The target was lipoprotein LppU from Mycobacteriaceae: MIQRVATPKECPADVAQKFYMNPDEGQFTACLDFAWSAKDCLSIGKVTAVRATCDDTSKPNREKPVKVILNTTTNAGCGPTGGFPHAVRKFTICTETQK

The starting design was a 74-residue minibinder: QADDYDSIKEYIGVDYGDNYVMLRKYKDGSYRLFVGDKEEKEDVGYAAYAVSLSKKEYEVFKKFVEKQQELNRQ

Co-folded model of the target and the binder:
């Protein structure tokens, strides 16, 4: 998958974030996913995400990655709190939402 | 994440707008770009967004980071 493109429109539609840069030698965009780690969680809001220990109740919507399902566009096969499907690149990160 | 830091061969980073952008080259020959909010944390463990890079992509982003470091000093 291309990880660097000229403009944000050229990223796959299913990336988590796009980071646009316009240096003197020409514009380019980094196409970014959530930085999932088995050791902790991400607190995922509407516009931003931050890393958190999974038991830090001061941060909302903490998601712990539990498995990856390849060749799928849905969260079918994930547990009851679902996951993050990627419809273009066709994989799903299943997560457990922390209480 | 301490174990991930011990696997790093080299890194370079820069402030760009409201973000901190960091490139890492790992001892196993892999490369990653991290983006995080510079107000929250300054280390890679706090960054919530990443992408794996090819060697060619790493070299392009490294030039961007080096140029932005120079611009920030001006």
């Amino acid at each position: 998958m291309i990880q660097r493109v000229a403009t944000p429109k050229e990223c796959p539609a299913d990336v988590a974030q796009k980071f646009y840069m316009n240096p003197d030698e020409g514009q380019f965009t980094a196409c970014l996913d959530f930085a999932w780690s088995a050791k902790d969680c991400l607190s995922i809001g509407k516009v931003t995400a931050v890393r958190a220990t999974c038991d830090d109740t001061s941060k909302p919507n903490r998601e712990k990655p539990v498995k990856v399902i390849l060749n799928t566009t849905t969260n079918a096969g994930c547990g009851p709190t679902g996951g993050f499907p990627h419809a273009v690149r066709k994989f799903t990160i299943c997560t457990e939402t922390q209480k | 994440q301490a174990d991930d830091y011990d696997s790093i061969k080299e890194y370079i980073g820069v402030d760009y707008g409201d973000n901190y952008v960091m490139l890492r080259k790992y001892k196993d020959g892999s490369y990653r770009l991290f983006v995080g909010d510079k107000e929250e944390k300054e280390d890679v463990g706090y960054a919530a967004y990443a992408v794996s890079l090819s060697k060619k992509e790493y070299e392009v982003f490294k030039k961007f980071v080096e140029k932005q470091q120079e611009l920030n000093r001006q």

The site consisted of target strands and their adjoining loops. Binder Ala48 and Ala50 made backbone hydrogen bonds with target Ala35 and Asp33, and between them Tyr49, on the binder's fourth strand, lay against a largely nonpolar surface. The binder's other strands gathered around target Phe19, while its helix covered target Arg4, Met21, Pro23 and Phe28.

All structures and binding outcomes described here came from computation, and none was measured. Each mutant was compared with the parent sequence, meaning the best design at that point.

## Mutant 1: positions 3 and 21

The predicted effect of p.Asp3Trp + p.Val21Tyr was negative. In the parent sequence, binder Asp3 sat in a loop and grazed target Lys39, while Val21, on the second strand, rested against target Phe19. The mutant could not be placed reliably on the target. A tyrosine may have been too large for the space beside Phe19, but either substitution could have been responsible.

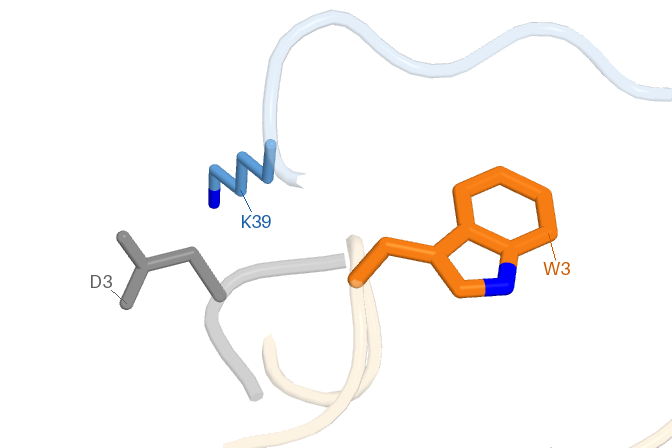
The p.Asp3Trp substitution laid onto the parent's pose, with the old side chain in gray, the new one in orange and target Lys39 in blue. The close-ups each come from a single predicted structure, whose polar contacts are dashed; the text counts only contacts that most of the models share.

## Mutant 2: positions 16 and 49

The p.Tyr16Ile + p.Tyr49Ile mutant came out behind in the prediction. Binder Tyr16, on the first strand, had touched target Phe19 and Met21 and hydrogen-bonded to the Asn22 backbone. Binder Tyr49 had contacted target Ala16, Gln17, Leu32, Phe34 and Ala49, with a hydrogen bond to the Ala49 backbone. No dependable pose emerged for the mutant. Isoleucine is nonpolar but lacks tyrosine's reach and hydroxyl, which probably mattered at one or both positions.

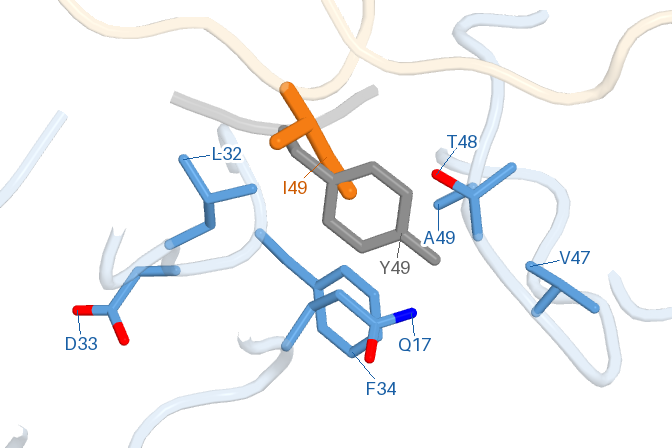
The p.Tyr49Ile substitution among target Gln17, Leu32, Phe34 and Ala49.

## Mutant 3: positions 49 and 50

Computed binding went down with p.Tyr49Val + p.Ala50Ile. Both changes fell on the binder's fourth strand, where Ala50 had paired with the backbone of target Asp33 and touched target Ala35. The mutant's placement was uncertain. Valine and isoleucine generally suit strands, so loss of the broad tyrosine contact or crowding at position 50 seemed likelier causes than poor strand preference.

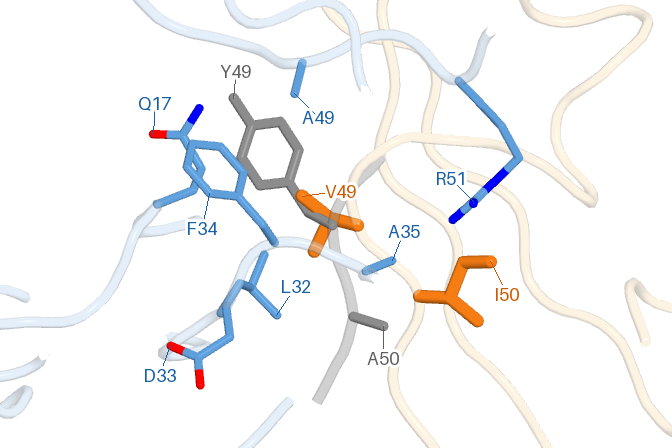
The p.Tyr49Val + p.Ala50Ile pair beside target Leu32, Asp33, Phe34 and Ala35.

## Mutant 4: positions 3 and 61

The combination p.Asp3Glu + p.Phe61Leu was predicted to be beneficial. Binder Glu3 kept the negative charge and only brushed target Ser37 and Lys39. In the helix, Phe61 had contacted target Arg4, Met21, Phe28 and Ala30, whereas Leu61 retained Met21 and Phe28. Binder Glu57 now reached target Phe28, and binder Val60 met target Pro23 and Glu25. Binder Tyr16 lost its hydrogen bond, and binder Phe64 and Lys67 stopped packing against target Phe28 and Glu25, respectively.

The smaller leucine may have let the helix settle differently, although its contribution was not separated from that of Glu3. This mutant became the parent sequence.

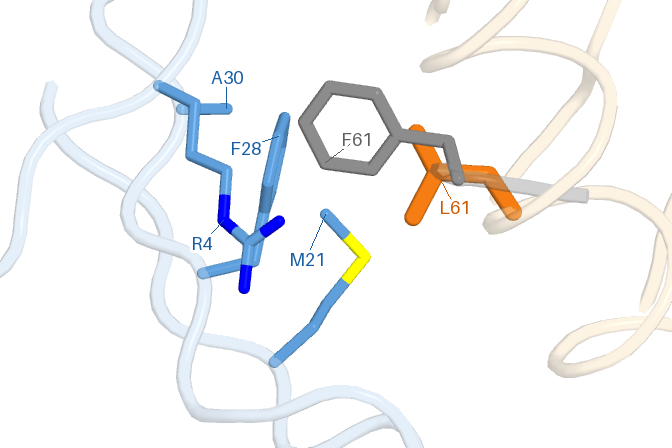
The p.Phe61Leu substitution with target Arg4, Met21, Phe28 and Ala30.

## Mutant 5: positions 40 and 48

With p.Glu40Asn + p.Ala48Lys, computed binding went down sharply. Both binder loop residues had touched target Val50, and Ala48 had also lain against target Ala49 while bonding to the Ala35 backbone. The prediction gave no trustworthy arrangement for the mutant. A long, charged lysine was plausibly a poor match for these nonpolar neighbours, though losing Glu40 may also have contributed.

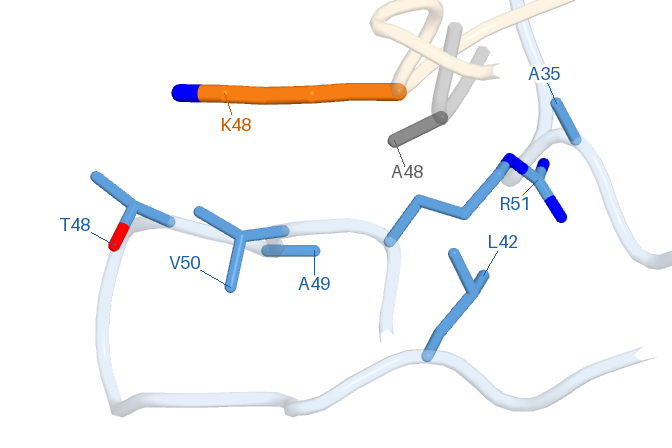
The p.Ala48Lys substitution near target Ala35, Leu42, Ala49 and Val50.

## Mutant 6: positions 2 and 49

The pair p.Ala2Arg + p.Tyr49Arg was predicted to be strongly deleterious. Binder Ala2, in the N-terminal loop, had made only glancing contact with target Ser37 and Ala38, whereas binder Tyr49 had been extensively engaged. New contacts could not be assigned with confidence. Exchanging an aromatic ring for a charged group beside target Leu32 and Phe34 was a likely cost, consistent with the earlier mutants that lacked this tyrosine.

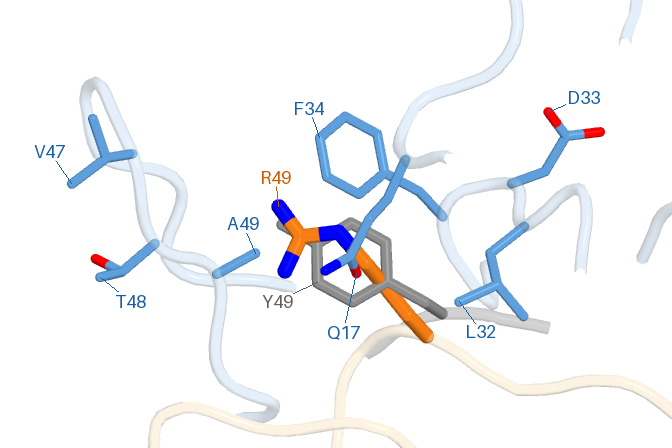
The p.Tyr49Arg substitution among target Gln17, Leu32, Phe34 and Ala49.

## Mutant 7: positions 2 and 37

The p.Ala2Leu + p.Asp37Pro mutant came out far ahead in the prediction. Where alanine had scarcely reached the target, Leu2 packed against target Trp36, Ser37 and Pro65. The backbone of binder Glu3 gained hydrogen bonds to target Trp36 and Ser37, and binder Tyr5 also settled against Ser37. Leucine appeared to anchor the N-terminal loop on a nonpolar patch, bringing its neighbours into position.

Binder position 37, on the third strand, had no persistent target contact before or after, but proline could have helped by restricting the backbone. Both substitutions were carried into the new parent sequence.

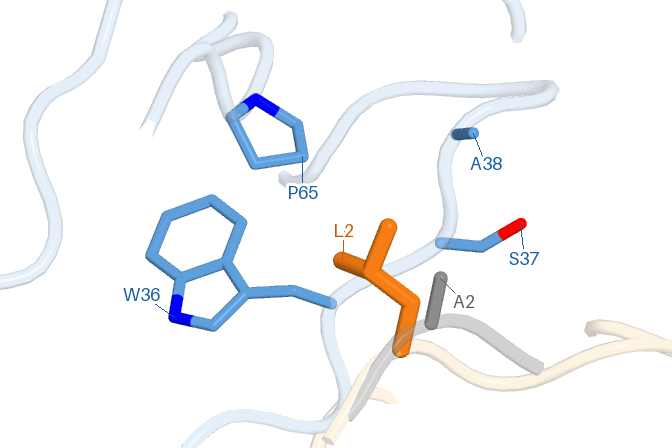
The p.Ala2Leu substitution with target Trp36, Ser37, Ala38 and Pro65.

## Mutant 8: positions 35 and 57

Together, p.Val35Ile + p.Glu57Met were predicted to be neutral. On the binder's third strand, Ile35 touched target Phe19 and Leu32, as valine had. In the helix, Met57 kept the contact with target Phe28 and added Arg4. Binder Pro37 also reached target Val50, and binder Tyr46 paired with the backbone of target Arg51. These additional contacts brought no clear predicted advantage, and the parent sequence was retained.

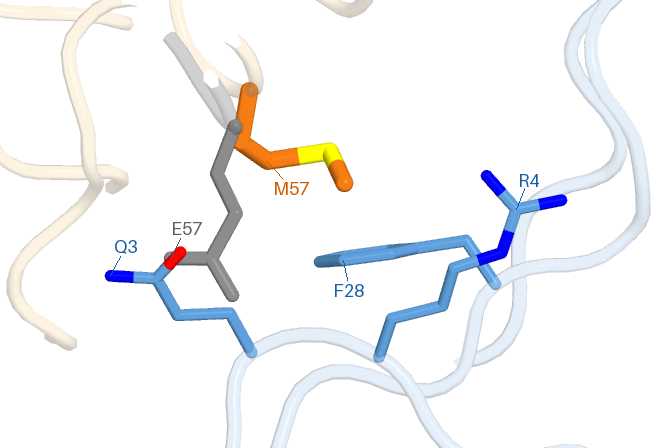
The p.Glu57Met substitution beside target Gln3, Arg4 and Phe28.

## Mutant 9: positions 48 and 73

For p.Ala48Met + p.Arg73Lys, the predicted effect was negative. Binder Met48 preserved the backbone bond to target Ala35 and the packing against Ala49 and Val50, but lacked the contact that alanine made with target Leu42 in this parent. Binder Tyr49 and Tyr5 lost packing against target Ala49 and Lys39, respectively, while binder Ala50 gained it against Ala35. Helix position 73 had no stable target contact in either form, making methionine's length the more plausible cause.

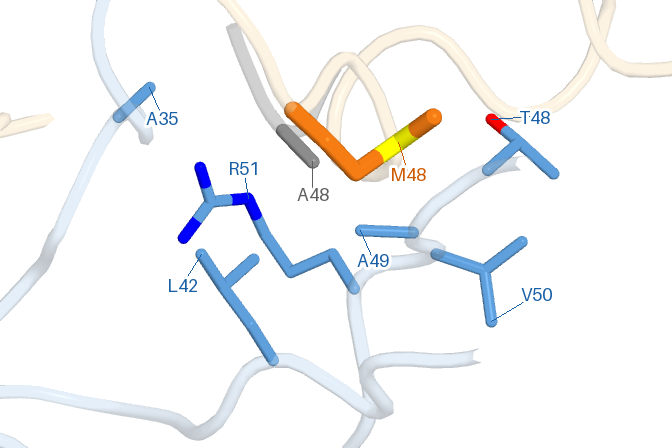
The p.Ala48Met substitution near target Ala35, Leu42, Ala49 and Val50.

## Mutant 10: positions 45 and 60

The p.Gly45Ala + p.Val60Ala mutant fell behind in the prediction. Binder loop position 45 skimmed target Arg51 with either residue. In the helix, Val60 had rested on target Pro23 and Glu25, but Ala60 made no lasting contact, and binder Phe64 lost target Asn22. Alanine was probably too short to support the helix against this target loop.

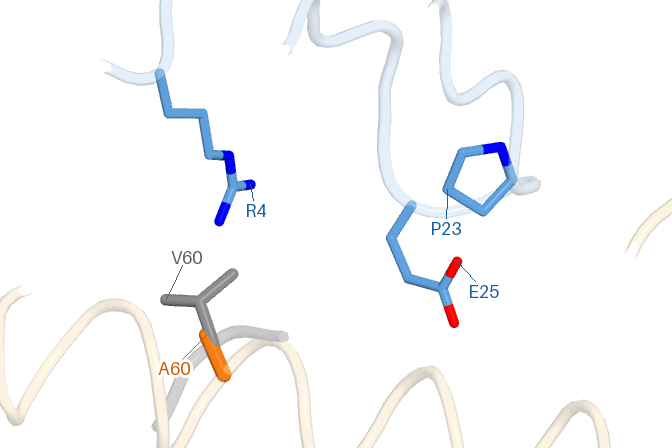
The p.Val60Ala substitution with target Arg4, Pro23 and Glu25.

## Mutant 11: positions 1 and 53

Computed binding was essentially unchanged by p.Gln1Phe + p.Leu53Asn. Binder residue 1 remained at the fringe of target Trp36, and binder loop residue 53 gave up a faint contact with target Phe28. The pose shifted: binder Tyr16 regained target Met21 and Asn22, and binder Tyr31 met target Gln3, while binder Tyr5 and Ala47 lost hydrogen bonds to target Asp40 and Arg51, respectively. Gains and losses may have cancelled, and neither substitution was kept.

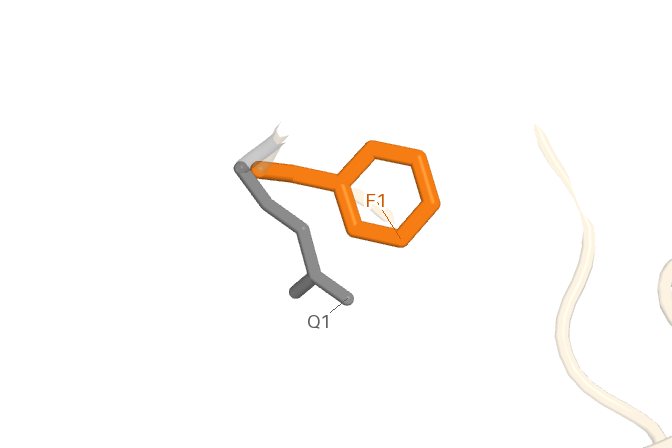
The p.Gln1Phe substitution, with no target residue near enough to be drawn.

## Mutant 12: positions 45 and 51

The substitutions p.Gly45Tyr + p.Val51Asn were predicted to be deleterious as a pair. Binder Tyr45 only grazed target Val50 and Arg51. On the fourth strand, Val51 had packed against target Cys31 and Leu32, and Asn51 held neither. Binder Leu2 gained target Val68, but binder Tyr5, Ala47 and Ala48 each lost an interaction. A polar amide was probably a poor replacement for valine on this nonpolar stretch.

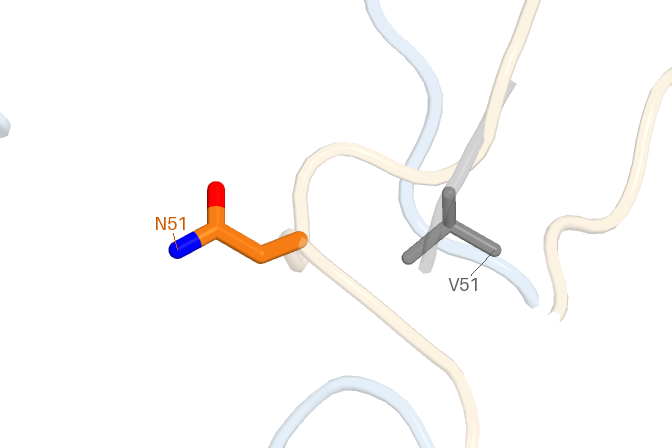
The p.Val51Asn substitution, with the parent laid onto the new pose and no target residue close enough to show.

## Mutant 13: positions 2 and 5

After p.Leu2Lys + p.Tyr5Glu, computed binding went down. Binder Lys2 left the target's Trp36 and Pro65 patch and merely brushed Lys39. Binder Tyr5 had contacted target Ser37, Lys39, Asp40 and Arg51, hydrogen-bonding to Asp40 and Arg51, whereas Glu5 found no regular partner. Binder Glu3 lost its backbone bond to target Trp36, and binder Asp6 its salt bridge to target Lys39. The charged replacements seemed to release much of the N-terminal loop.

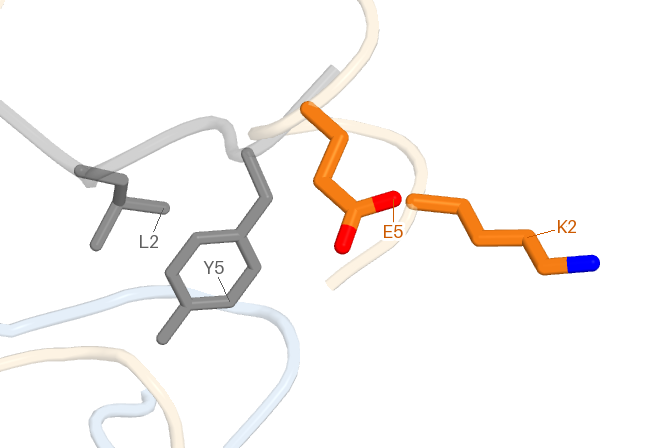
The p.Leu2Lys + p.Tyr5Glu pair, with the parent laid onto the new pose and no target residue within drawing range.

## Mutant 14: positions 21 and 45

The p.Val21Ile + p.Gly45Trp mutant came out level in the prediction and was not carried forward. Binder Ile21 maintained the contact with target Phe19, and the backbones of binder Trp45 and Tyr46 bonded to target Arg51. Packing was gained at target Met21 and Val50 and lost at Asn22. Tolerance of tryptophan at position 45 suggested that mutants 10 and 12 had suffered mainly from their changes at positions 60 and 51.

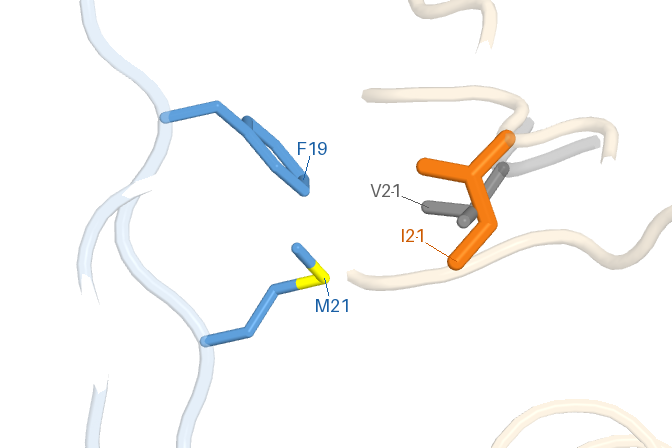
The p.Val21Ile substitution beside target Phe19 and Met21.

## Mutant 15: positions 48 and 52

The predicted effect of p.Ala48Val + p.Ser52Tyr was neutral, so the parent sequence stayed. Position 52, on the binder's fourth strand, did not steadily engage the target with either residue. Binder Val48 kept target Ala35, Ala49 and Val50 but lost Leu42, and binder Tyr49 lost its packing and hydrogen bond with target Ala49. Similar losses had accompanied Met48, so these contacts did not explain the different outcomes.

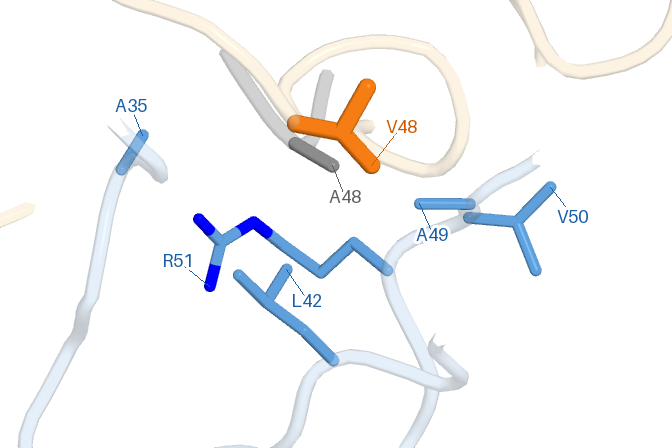
The p.Ala48Val substitution near target Ala35, Leu42, Ala49 and Val50.

## Mutant 16: positions 2 and 61

The p.Leu2Val + p.Leu61Val mutant came out far behind in the prediction. Binder Val2 lost target Trp36, Ser37 and Pro65 and barely reached Ala38. The backbone bonds of binder Glu3 disappeared too, as did the packing of binder Tyr5 against target Ser37. In the helix, Val61 held target Phe28 but lost Met21. Valine preserved nonpolar character but apparently lacked the reach at both sites, whose shares of the penalty could not be separated.

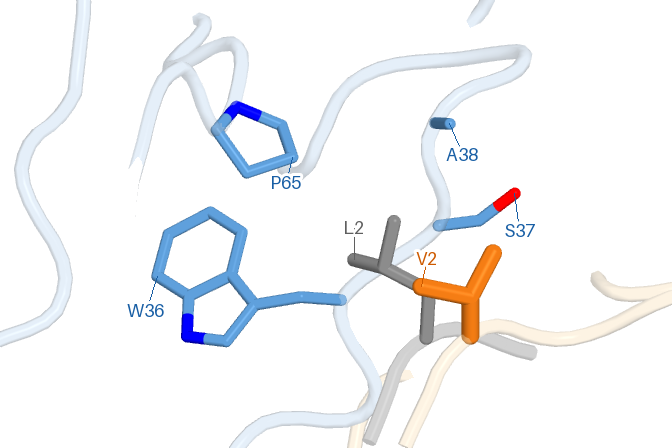
The p.Leu2Val substitution with target Trp36, Ser37, Ala38 and Pro65.

## What the predictions favored

Mutant 7 was the best design overall, far ahead of the start in predicted binding and with a confidently modelled interface. It carried p.Ala2Leu + p.Asp3Glu + p.Asp37Pro + p.Phe61Leu.

Its sequence was: QLEDYDSIKEYIGVDYGDNYVMLRKYKDGSYRLFVGPKEEKEDVGYAAYAVSLSKKEYEVLKKFVEKQQELNRQ

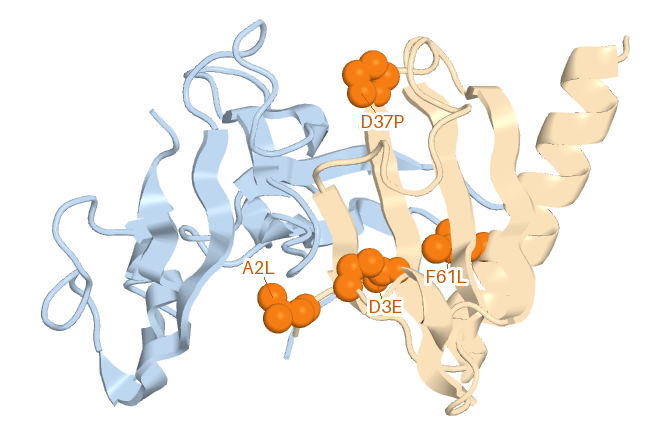
The whole final complex, with the target in pale blue, the binder in pale orange and the side chains that differ from the start as orange spheres.

Because substitutions came in pairs, preferences at single positions remained inferences. At the centre of the interface, the predictions favored backbone pairing with target Asp33 and Ala35, supported by a small nonpolar residue at binder position 48, tyrosine at 49 and valine at 51. In the N-terminal loop, they favored Leu2 against target Trp36 and Pro65, with Tyr5 bonding to target Asp40 and Arg51. On the helix, they favored medium-sized aliphatic side chains: Val60 against target Pro23, and Leu61 against target Met21 and Phe28. Valine or isoleucine served at binder positions 21 and 35, beside target Phe19.

The predictions disfavored mutants that replaced binder Tyr49, put long side chains at 48, shortened the leucines at 2 and 61 or the valine at 60, or brought charged or polar groups onto the nonpolar patches facing 2 and 51. Extra aromatic bulk at peripheral binder positions 1, 45 and 52 came with no predicted gain.